# Nanobody substitutions against a Pseudomonas aeruginosa nuclear transport factor 2 family protein

Target, a nuclear transport factor 2 family protein from Pseudomonas aeruginosa: MMAHRHSLPRMLLAFGLLALASMTCARASEATTLVDRYVAAWNNHDAQAAARLLDERFSYFNSSVGERAGKQSIVSVIQSLLTLMPDLHLRLVAPALESGDTLAFEWEFSGTAIQDRKRRPVRLRGASFMRIEAGKLLHLSDYYNAQSMREQLAP

Starting nanobody, numbered sequentially along the chain, as is the target: QVQLQESGGGLVQAGGSLRLSCAASGNISSGNSMGWYRQAPGKEREFVAGIAWIGITVYADSVKGRFTISRDNAKNTVYLQMNSLKPEDTAVYYCAVDDRGGLEFSESDGYWGQGTQVTVSS

Computed backbone of the complex, before any changes:
Amino acid sequence: MMAHRHSLPRMLLAFGLLALASMTCARASEATTLVDRYVAAWNNHDAQAAARLLDERFSYFNSSVGERAGKQSIVSVIQSLLTLMPDLHLRLVAPALESGDTLAFEWEFSGTAIQDRKRRPVRLRGASFMRIEAGKLLHLSDYYNAQSMREQLAP
Amino acid sequence: QVQLQESGGGLVQAGGSLRLSCAASGNISSGNSMGWYRQAPGKEREFVAGIAWIGITVYADSVKGRFTISRDNAKNTVYLQMNSLKPEDTAVYYCAVDDRGGLEFSESDGYWGQGTQVTVSS
């Protein structure tokens, strides 16, 4: 009976607390996993995969625009850049920093701009701030030198 | 439903300038790409200029240095400043919007305006 299993309830409680602590401490952050999936969507050139990571209330800021837009803006940005750079690549400079539901990371964006059969290398550094809620991206802000981007992508 | 209204066309002497505008309204997602195409009589519609939501611009070789595309994201409006106009620029100019963000608008799917006539006399 359960009394002869005093050690069983204590074992289950101790095992449950250890499992909880292990899950909390040993689990890779859901937030950093989400950042990795977002970067993978860019590198797979799959704008719809990026869109699936976004909350319906998603809000996006980009240095070149200065006003926030909804989740379709990410699709548009990826597709626009792919038009000029079919080989675009996004790399984290270092692992994302995490504080609560907010992440920050530095990135390098690179590729070859193709325009009128001319090929020009593009390399741009920037930083992003993400906010995550319930396993989805709720906010993203991309900061970079917008003038440098336009000069490198201009004909 | 999406509606595009072009304006600013007209008759101008060679060397002159015109500014085209196109306001987009209706069920257009934010972050769209916008552009201008033109079609002269007896010719296929050709790409003139495109602009991404983030401001990246692409120009046809025939207009580089003379035409400038710009946009106002708050108004969903695209502009084409046309300077140093030549008789070869005579055409119907069409505004186009692509919800998927494509910058190459040649004959691609998207929303199109009815066009505005630009006539450049010698």

Every structure and binding effect described here is a computational prediction, not a measurement.

## W53->L

W53->L, in CDR2, was predicted to underperform the starting design. The tryptophan had rested against target Y60, V65, A69, S73 and V77, whereas leucine reached only V65 and S73. Binder I54, V58 and D99 also lost contacts. The broad indole ring probably filled this largely nonpolar site in a way the smaller leucine could not, and W53 stayed.

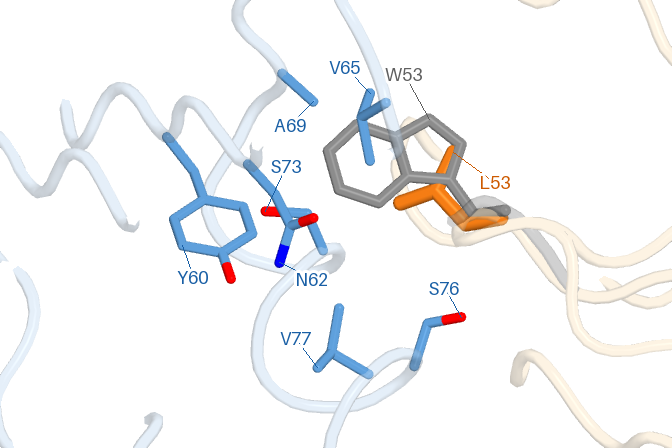
W53->L beside target Y60, V65, A69, S73 and V77, with the old side chain gray, the new one orange and target residues blue. Here and below, any dashes link polar atoms that lie close in one sampled model; the description keeps to bonds found in a majority of the models.

## G101->T

Under G101->T, in CDR3, predicted affinity went down. The glycine had hydrogen-bonded through its backbone to S80 on the target helix. Threonine lost that bonding and only grazed target Q79. A branched side chain restricts the backbone, which may have kept the loop from lying close to the helix.

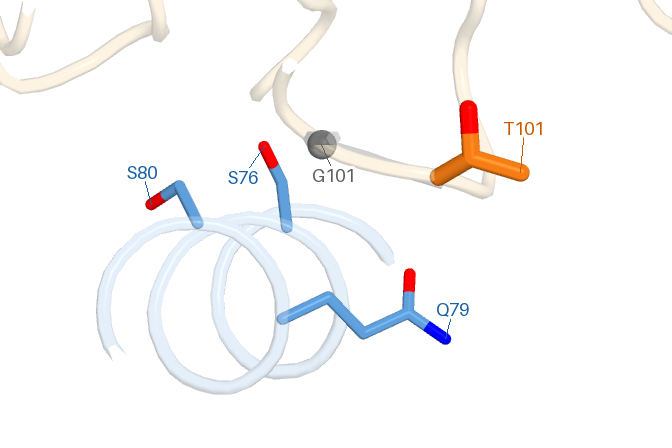
G101->T with target S76, Q79 and S80.

## S30->E/L103->D

For S30->E/L103->D, modelled binding was much lower. In CDR1, glutamate turned a faint contact into packing against target A69 and a hydrogen bond to the target G70 backbone. In CDR3, aspartate gave up the leucine's hold on target S80 and T83, and binder D99 and G101 each lost hydrogen bonding. Replacing a nonpolar contact with a charge looked like the likelier cause, but the pair was not separated.

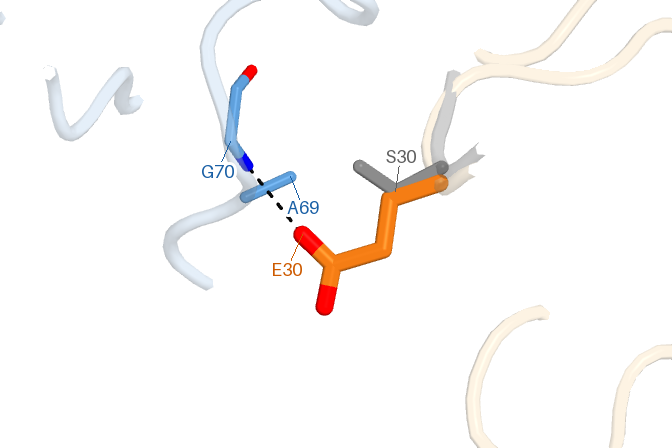
S30->E with target A69 and G70.

## S30->R/V58->L

With S30->R/V58->L, predicted affinity increased over the starting design. Where serine had only brushed target A69 and G70, the long, positive arginine formed a salt bridge with E67 in the same target loop. In CDR2, position 58 traded contact with target L84 for Q115, while binder G101 lost a hydrogen bond to target S80.

The charge pairing was an appealing explanation, though the leucine may have contributed too. Both substitutions were carried forward as the working design.

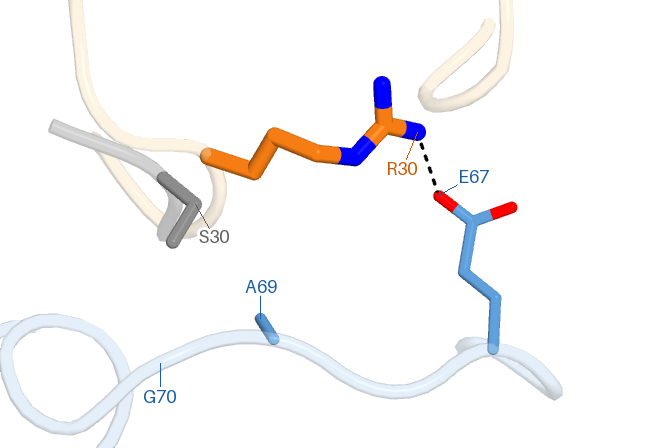
S30->R with target E67, A69 and G70.

## G31->N/N32->L/S33->W/L103->Y

G31->N/N32->L/S33->W/L103->Y fell far short of the working design in the predictions. The new L32 and W33 in CDR1 leaned on target S76 and S80, respectively. However, position 31 lost its backbone hydrogen bond to target S76, and the R30 salt bridge disappeared. Tyrosine at 103 kept target T83 but not S80 or L84. So much added bulk may have displaced the loops from the helix, although no single substitution could be blamed.

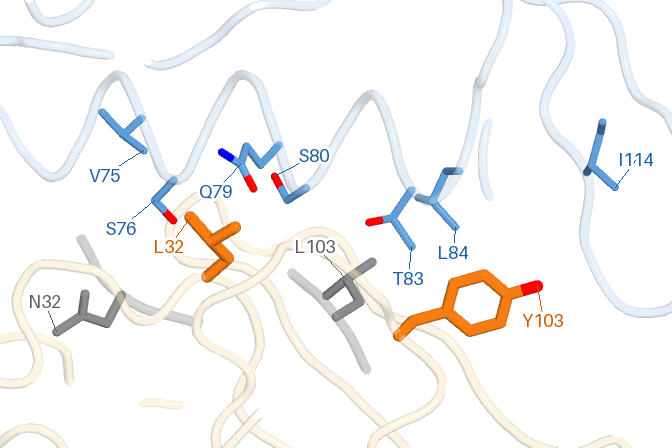
L103->Y and N32->L with target S76, Q79, S80, T83 and L84.

## S108->T

Under S108->T, computed affinity held steady. Neither side chain at this CDR3 position made lasting contact with the target, so an extra methyl group had little to act on. Binder T57 lost a backbone hydrogen bond to target Q115 at no evident cost. The working design kept serine.

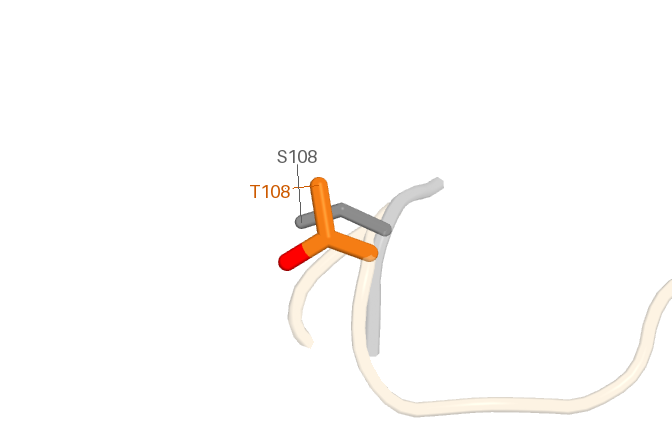
S108->T, with no target residue close enough to be drawn.

## D99->N

For D99->N, predicted binding was about the same. This CDR3 residue hydrogen-bonded to target Q72 both before and after the change. The bond involved backbone, which plausibly explained why removing the side chain's charge mattered so little. The substitution was not adopted here.

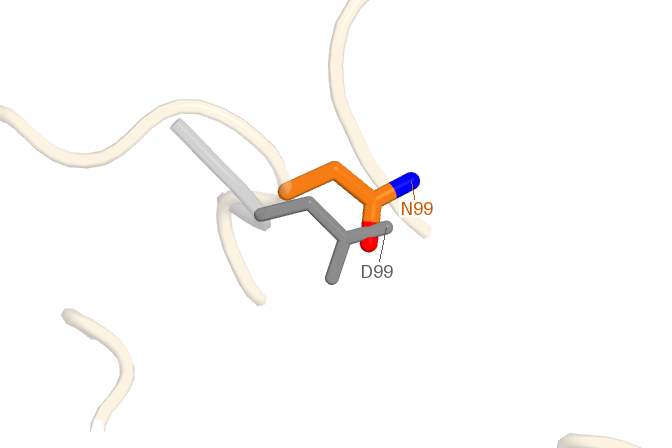
D99->N, with no target residue near enough to appear.

## N32->D

The N32->D variant had decreased predicted affinity relative to the working design. Asparagine had lightly touched target S76, and aspartate did the same while also skimming Q72. These contacts did not explain the drop. One possibility was the cost of partly shielding a charge from water with no positive partner nearby.

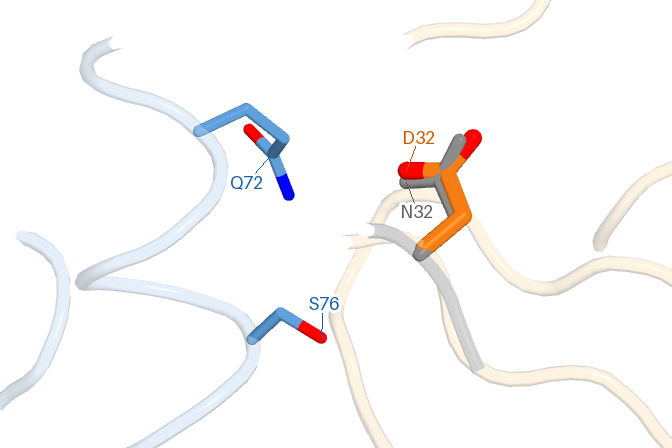
N32->D with target Q72 and S76.

## L103->F

L103->F was predicted to underperform the working design. Leucine had nestled against target S80, T83 and L84, and phenylalanine no longer reached L84. Binder T57 and Y59 also lost contacts, while R30 picked up target A69. Since both side chains are hydrophobic, shape was the likely issue: a flat ring seemed to suit this stretch of helix less well than leucine's forked tip.

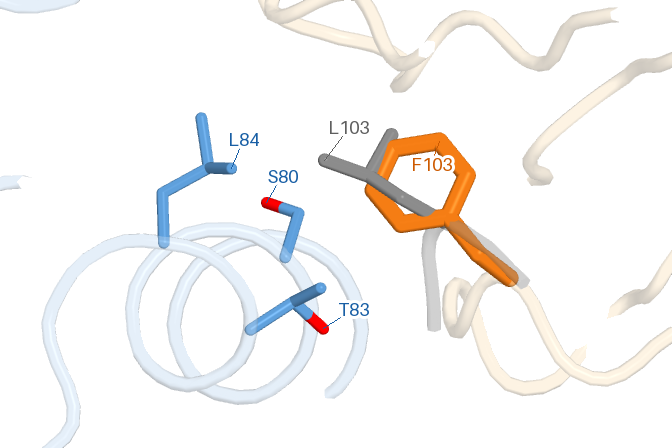
L103->F with target S80, T83 and L84.

## S29->F/D98->G/D99->N/R100->K

Under S29->F/D98->G/D99->N/R100->K, predicted affinity went up. The substituted residues themselves did little at the interface. F29 and N99 had no stable target contact, so the hydrogen bond from position 99 to target Q72 was gone. G98 stayed clear of the target, and K100 only skimmed target V75 and Q79.

The visible gain was at the unchanged binder S33, which now hydrogen-bonded to target S76. That suggested the loops had settled differently against the helix, though the responsible substitution was not isolated. All four entered the working design.

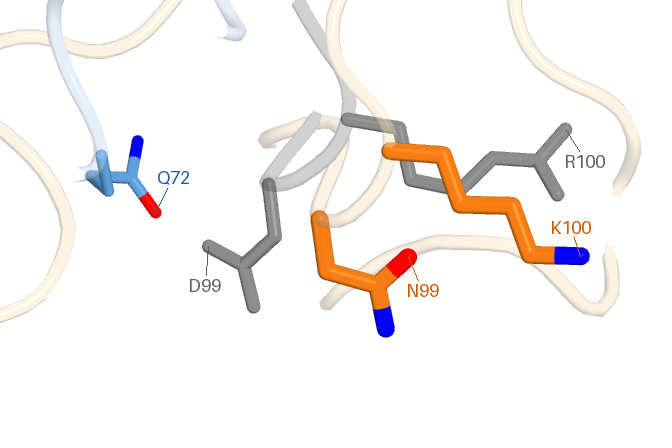
R100->K and D99->N with target Q72.

## S108->T

For S108->T, tried again on the updated working design, modelled binding was steady. Position 108 still had no persistent contact with the target as either serine or threonine, and it remained serine.

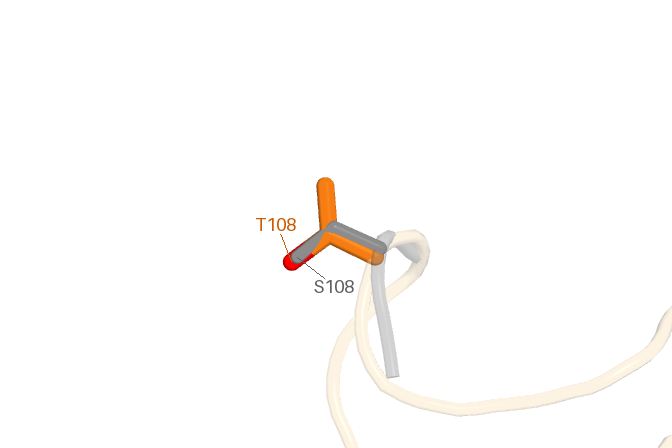
S108->T in the updated design, with no target residue within drawing range.

## I56->W

The I56->W variant showed a large decrease in predicted affinity. This CDR2 isoleucine had fitted against target S80, L81, L84 and L153. Tryptophan lost L81 and spread onto T83, while binder L103 lost target S80 and T83 and binder I54 lost target M149. The ring appeared too big for the hydrophobic patch, intruding on the surface that L103 had used.

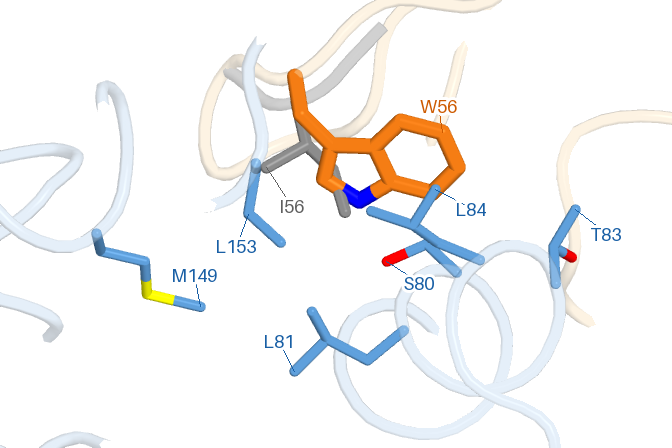
I56->W with target S80, L81, T83, L84, M149 and L153.

## R30->D/L103->S

R30->D/L103->S badly underperformed the working design in the predictions. Aspartate made a backbone hydrogen bond to target Q72, but gave up the E67 salt bridge and the contact with A69. Serine lost everything that leucine had provided at target S80, T83 and L84, and binder I54 and I56 lost contacts too. Either the charge reversal near an acidic residue or the missing hydrophobic bulk could have done the damage, and perhaps both did.

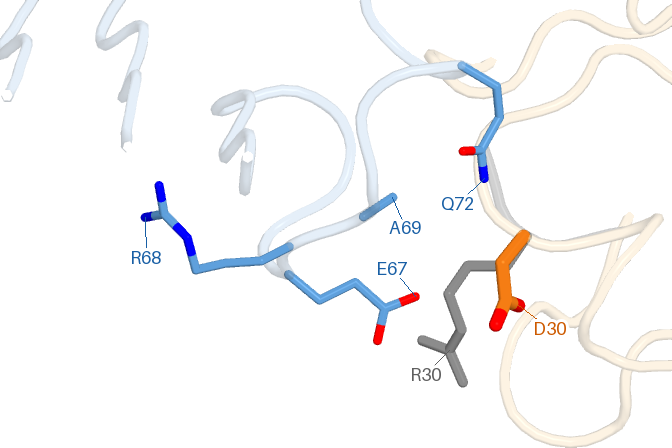
R30->D with target E67, R68, A69 and Q72.

## R30->F/G31->F/N32->H/L58->K

Under R30->F/G31->F/N32->H/L58->K, computed affinity went down sharply. The nanobody took a different pose altogether. F30 lay against target L84 and L153, F31 met target R150, and H32 had no steady partner. It was now K58 that formed a salt bridge with target E67.

The original CDR1 bonds to target E67, Q72 and S76 were gone. The new contacts looked chemically reasonable, but apparently did not make up for the arrangement they replaced.

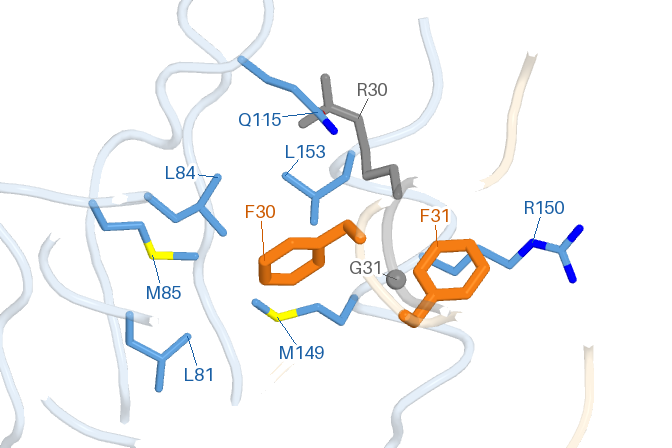
R30->F and G31->F with target L84, R150 and L153, the old binder laid onto the new pose.

## G110->A

For G110->A, predicted binding was higher. Neither glycine nor alanine at this CDR3 position had a steady target contact, but binder G102 gained a backbone hydrogen bond to target S80. Alanine allows fewer backbone conformations than glycine, so it may have steadied CDR3 in a shape that suited the helix. A110 joined the working design.

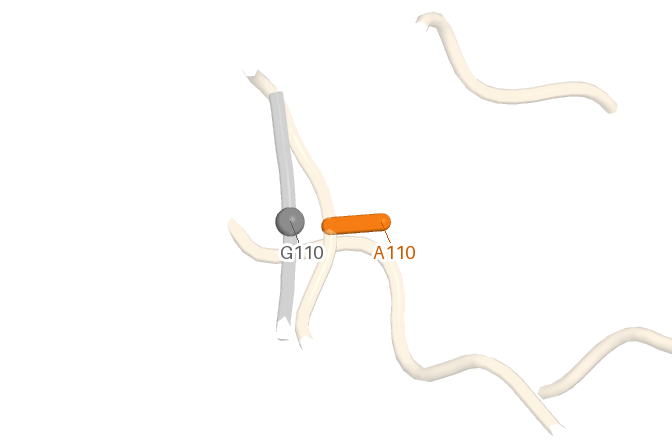
G110->A, with no target residue close enough to be shown.

## G31->F

The G31->F variant had far lower predicted affinity than the working design. Glycine had made a backbone hydrogen bond to target S76. The pose shifted, and phenylalanine lay against target Y60, N62, V65, A69, S73 and V77, largely the site used by binder W53. Binder R30 and S33 lost their backbone hydrogen bonds to target Q72 and S76, respectively. Position 31 seemed to have no room for a ring in the original pose, in line with the other designs that enlarged it.

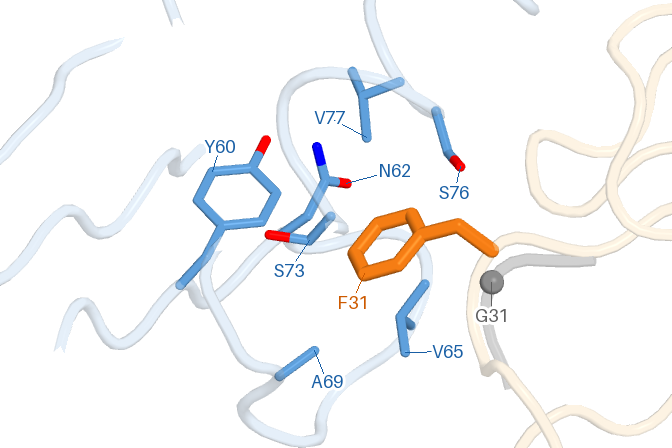
G31->F with target Y60, N62, V65, A69, S73, S76 and V77, the old binder laid onto the new pose.

## Y59->H/G101->L/G102->D/L103->I

Y59->H/G101->L/G102->D/L103->I was predicted to underperform the working design. Position 59 in CDR2 had no steady target contact either way. In CDR3, L101 made a backbone hydrogen bond to target T83, while D102 and I103 moved onto target Q79, abandoning the earlier contacts at S80, T83 and L84. Binder G31 and S33 also lost hydrogen bonds to the helix. The loop seemed to have slipped out of place, but the individual effects could not be untangled.

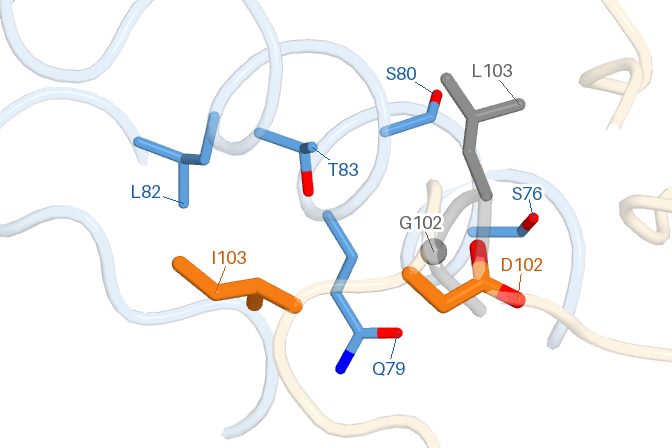
L103->I and G102->D with target Q79, S80 and T83, the old binder laid onto the new pose.

## G102->R

Under G102->R, predicted affinity dropped steeply. Arginine rested on target Q79 and lost the glycine's backbone hydrogen bond to S80. Binder S33 also lost its bonds to target S76 and S80, and binder I54 traded target M149 for V65. Aspartate here had likewise ended up on Q79, suggesting that the trouble was having a sizable side chain at all, whatever its charge.

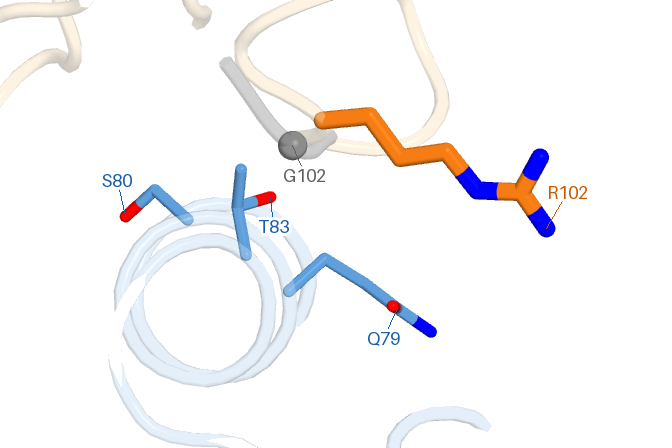
G102->R with target Q79, S80 and T83.

## The final design

The best design overall carried S29->F/S30->R/V58->L/D98->G/D99->N/R100->K/G110->A. It was predicted to bind far better than the start, and its interface was modelled with confidence.

Final sequence: QVQLQESGGGLVQAGGSLRLSCAASGNIFRGNSMGWYRQAPGKEREFVAGIAWIGITLYADSVKGRFTISRDNAKNTVYLQMNSLKPEDTAVYYCAVGNKGGLEFSESDAYWGQGTQVTVSS

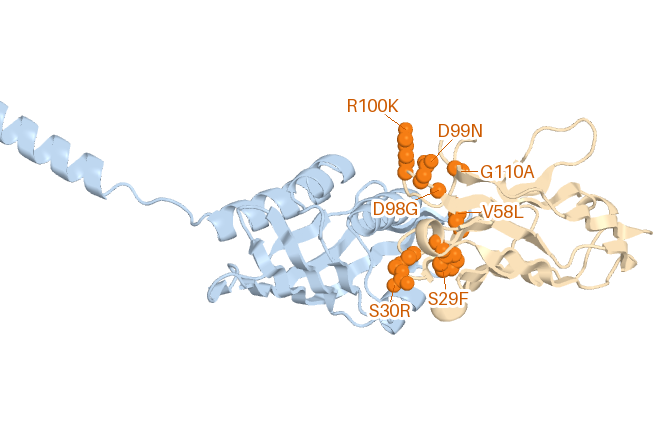
The whole final complex, with the target pale blue, the binder pale orange and side chains that differ from the start as orange spheres.

## What this target wants from a binder

The predictions favored a hydrophobic core with side chains sized to their sites. Binder W53 supplied a broad ring against target Y60, V65, A69, S73 and V77. Binder I54, never varied, sat against target N62, V77, L81 and M149. Compact, branched I56 covered target L81, L84, M149 and L153, and L103 fitted target S80, T83 and L84. Shrinking 53 to leucine, enlarging 56 to tryptophan or putting phenylalanine at 103 each lowered predicted binding. Every other design that replaced L103 also did worse, though alongside further changes.

Along the helix face bearing target S76 and S80, the models favored small residues that let the backbone approach. That meant glycine at binder 31, 101 and 102, and probably serine at 33. Bulk here is best avoided, even when it makes new contacts, and so is aspartate at 32.

At the edges, the favored designs paired positive side chains with target acids: binder R30 with E67, and the untouched framework K64 with D116. Acidic residues at 30 appeared only in much poorer designs, always together with a change at 103. Finally, the predictions favored alanine at 110, which made no steady contact itself and probably helped by shaping CDR3.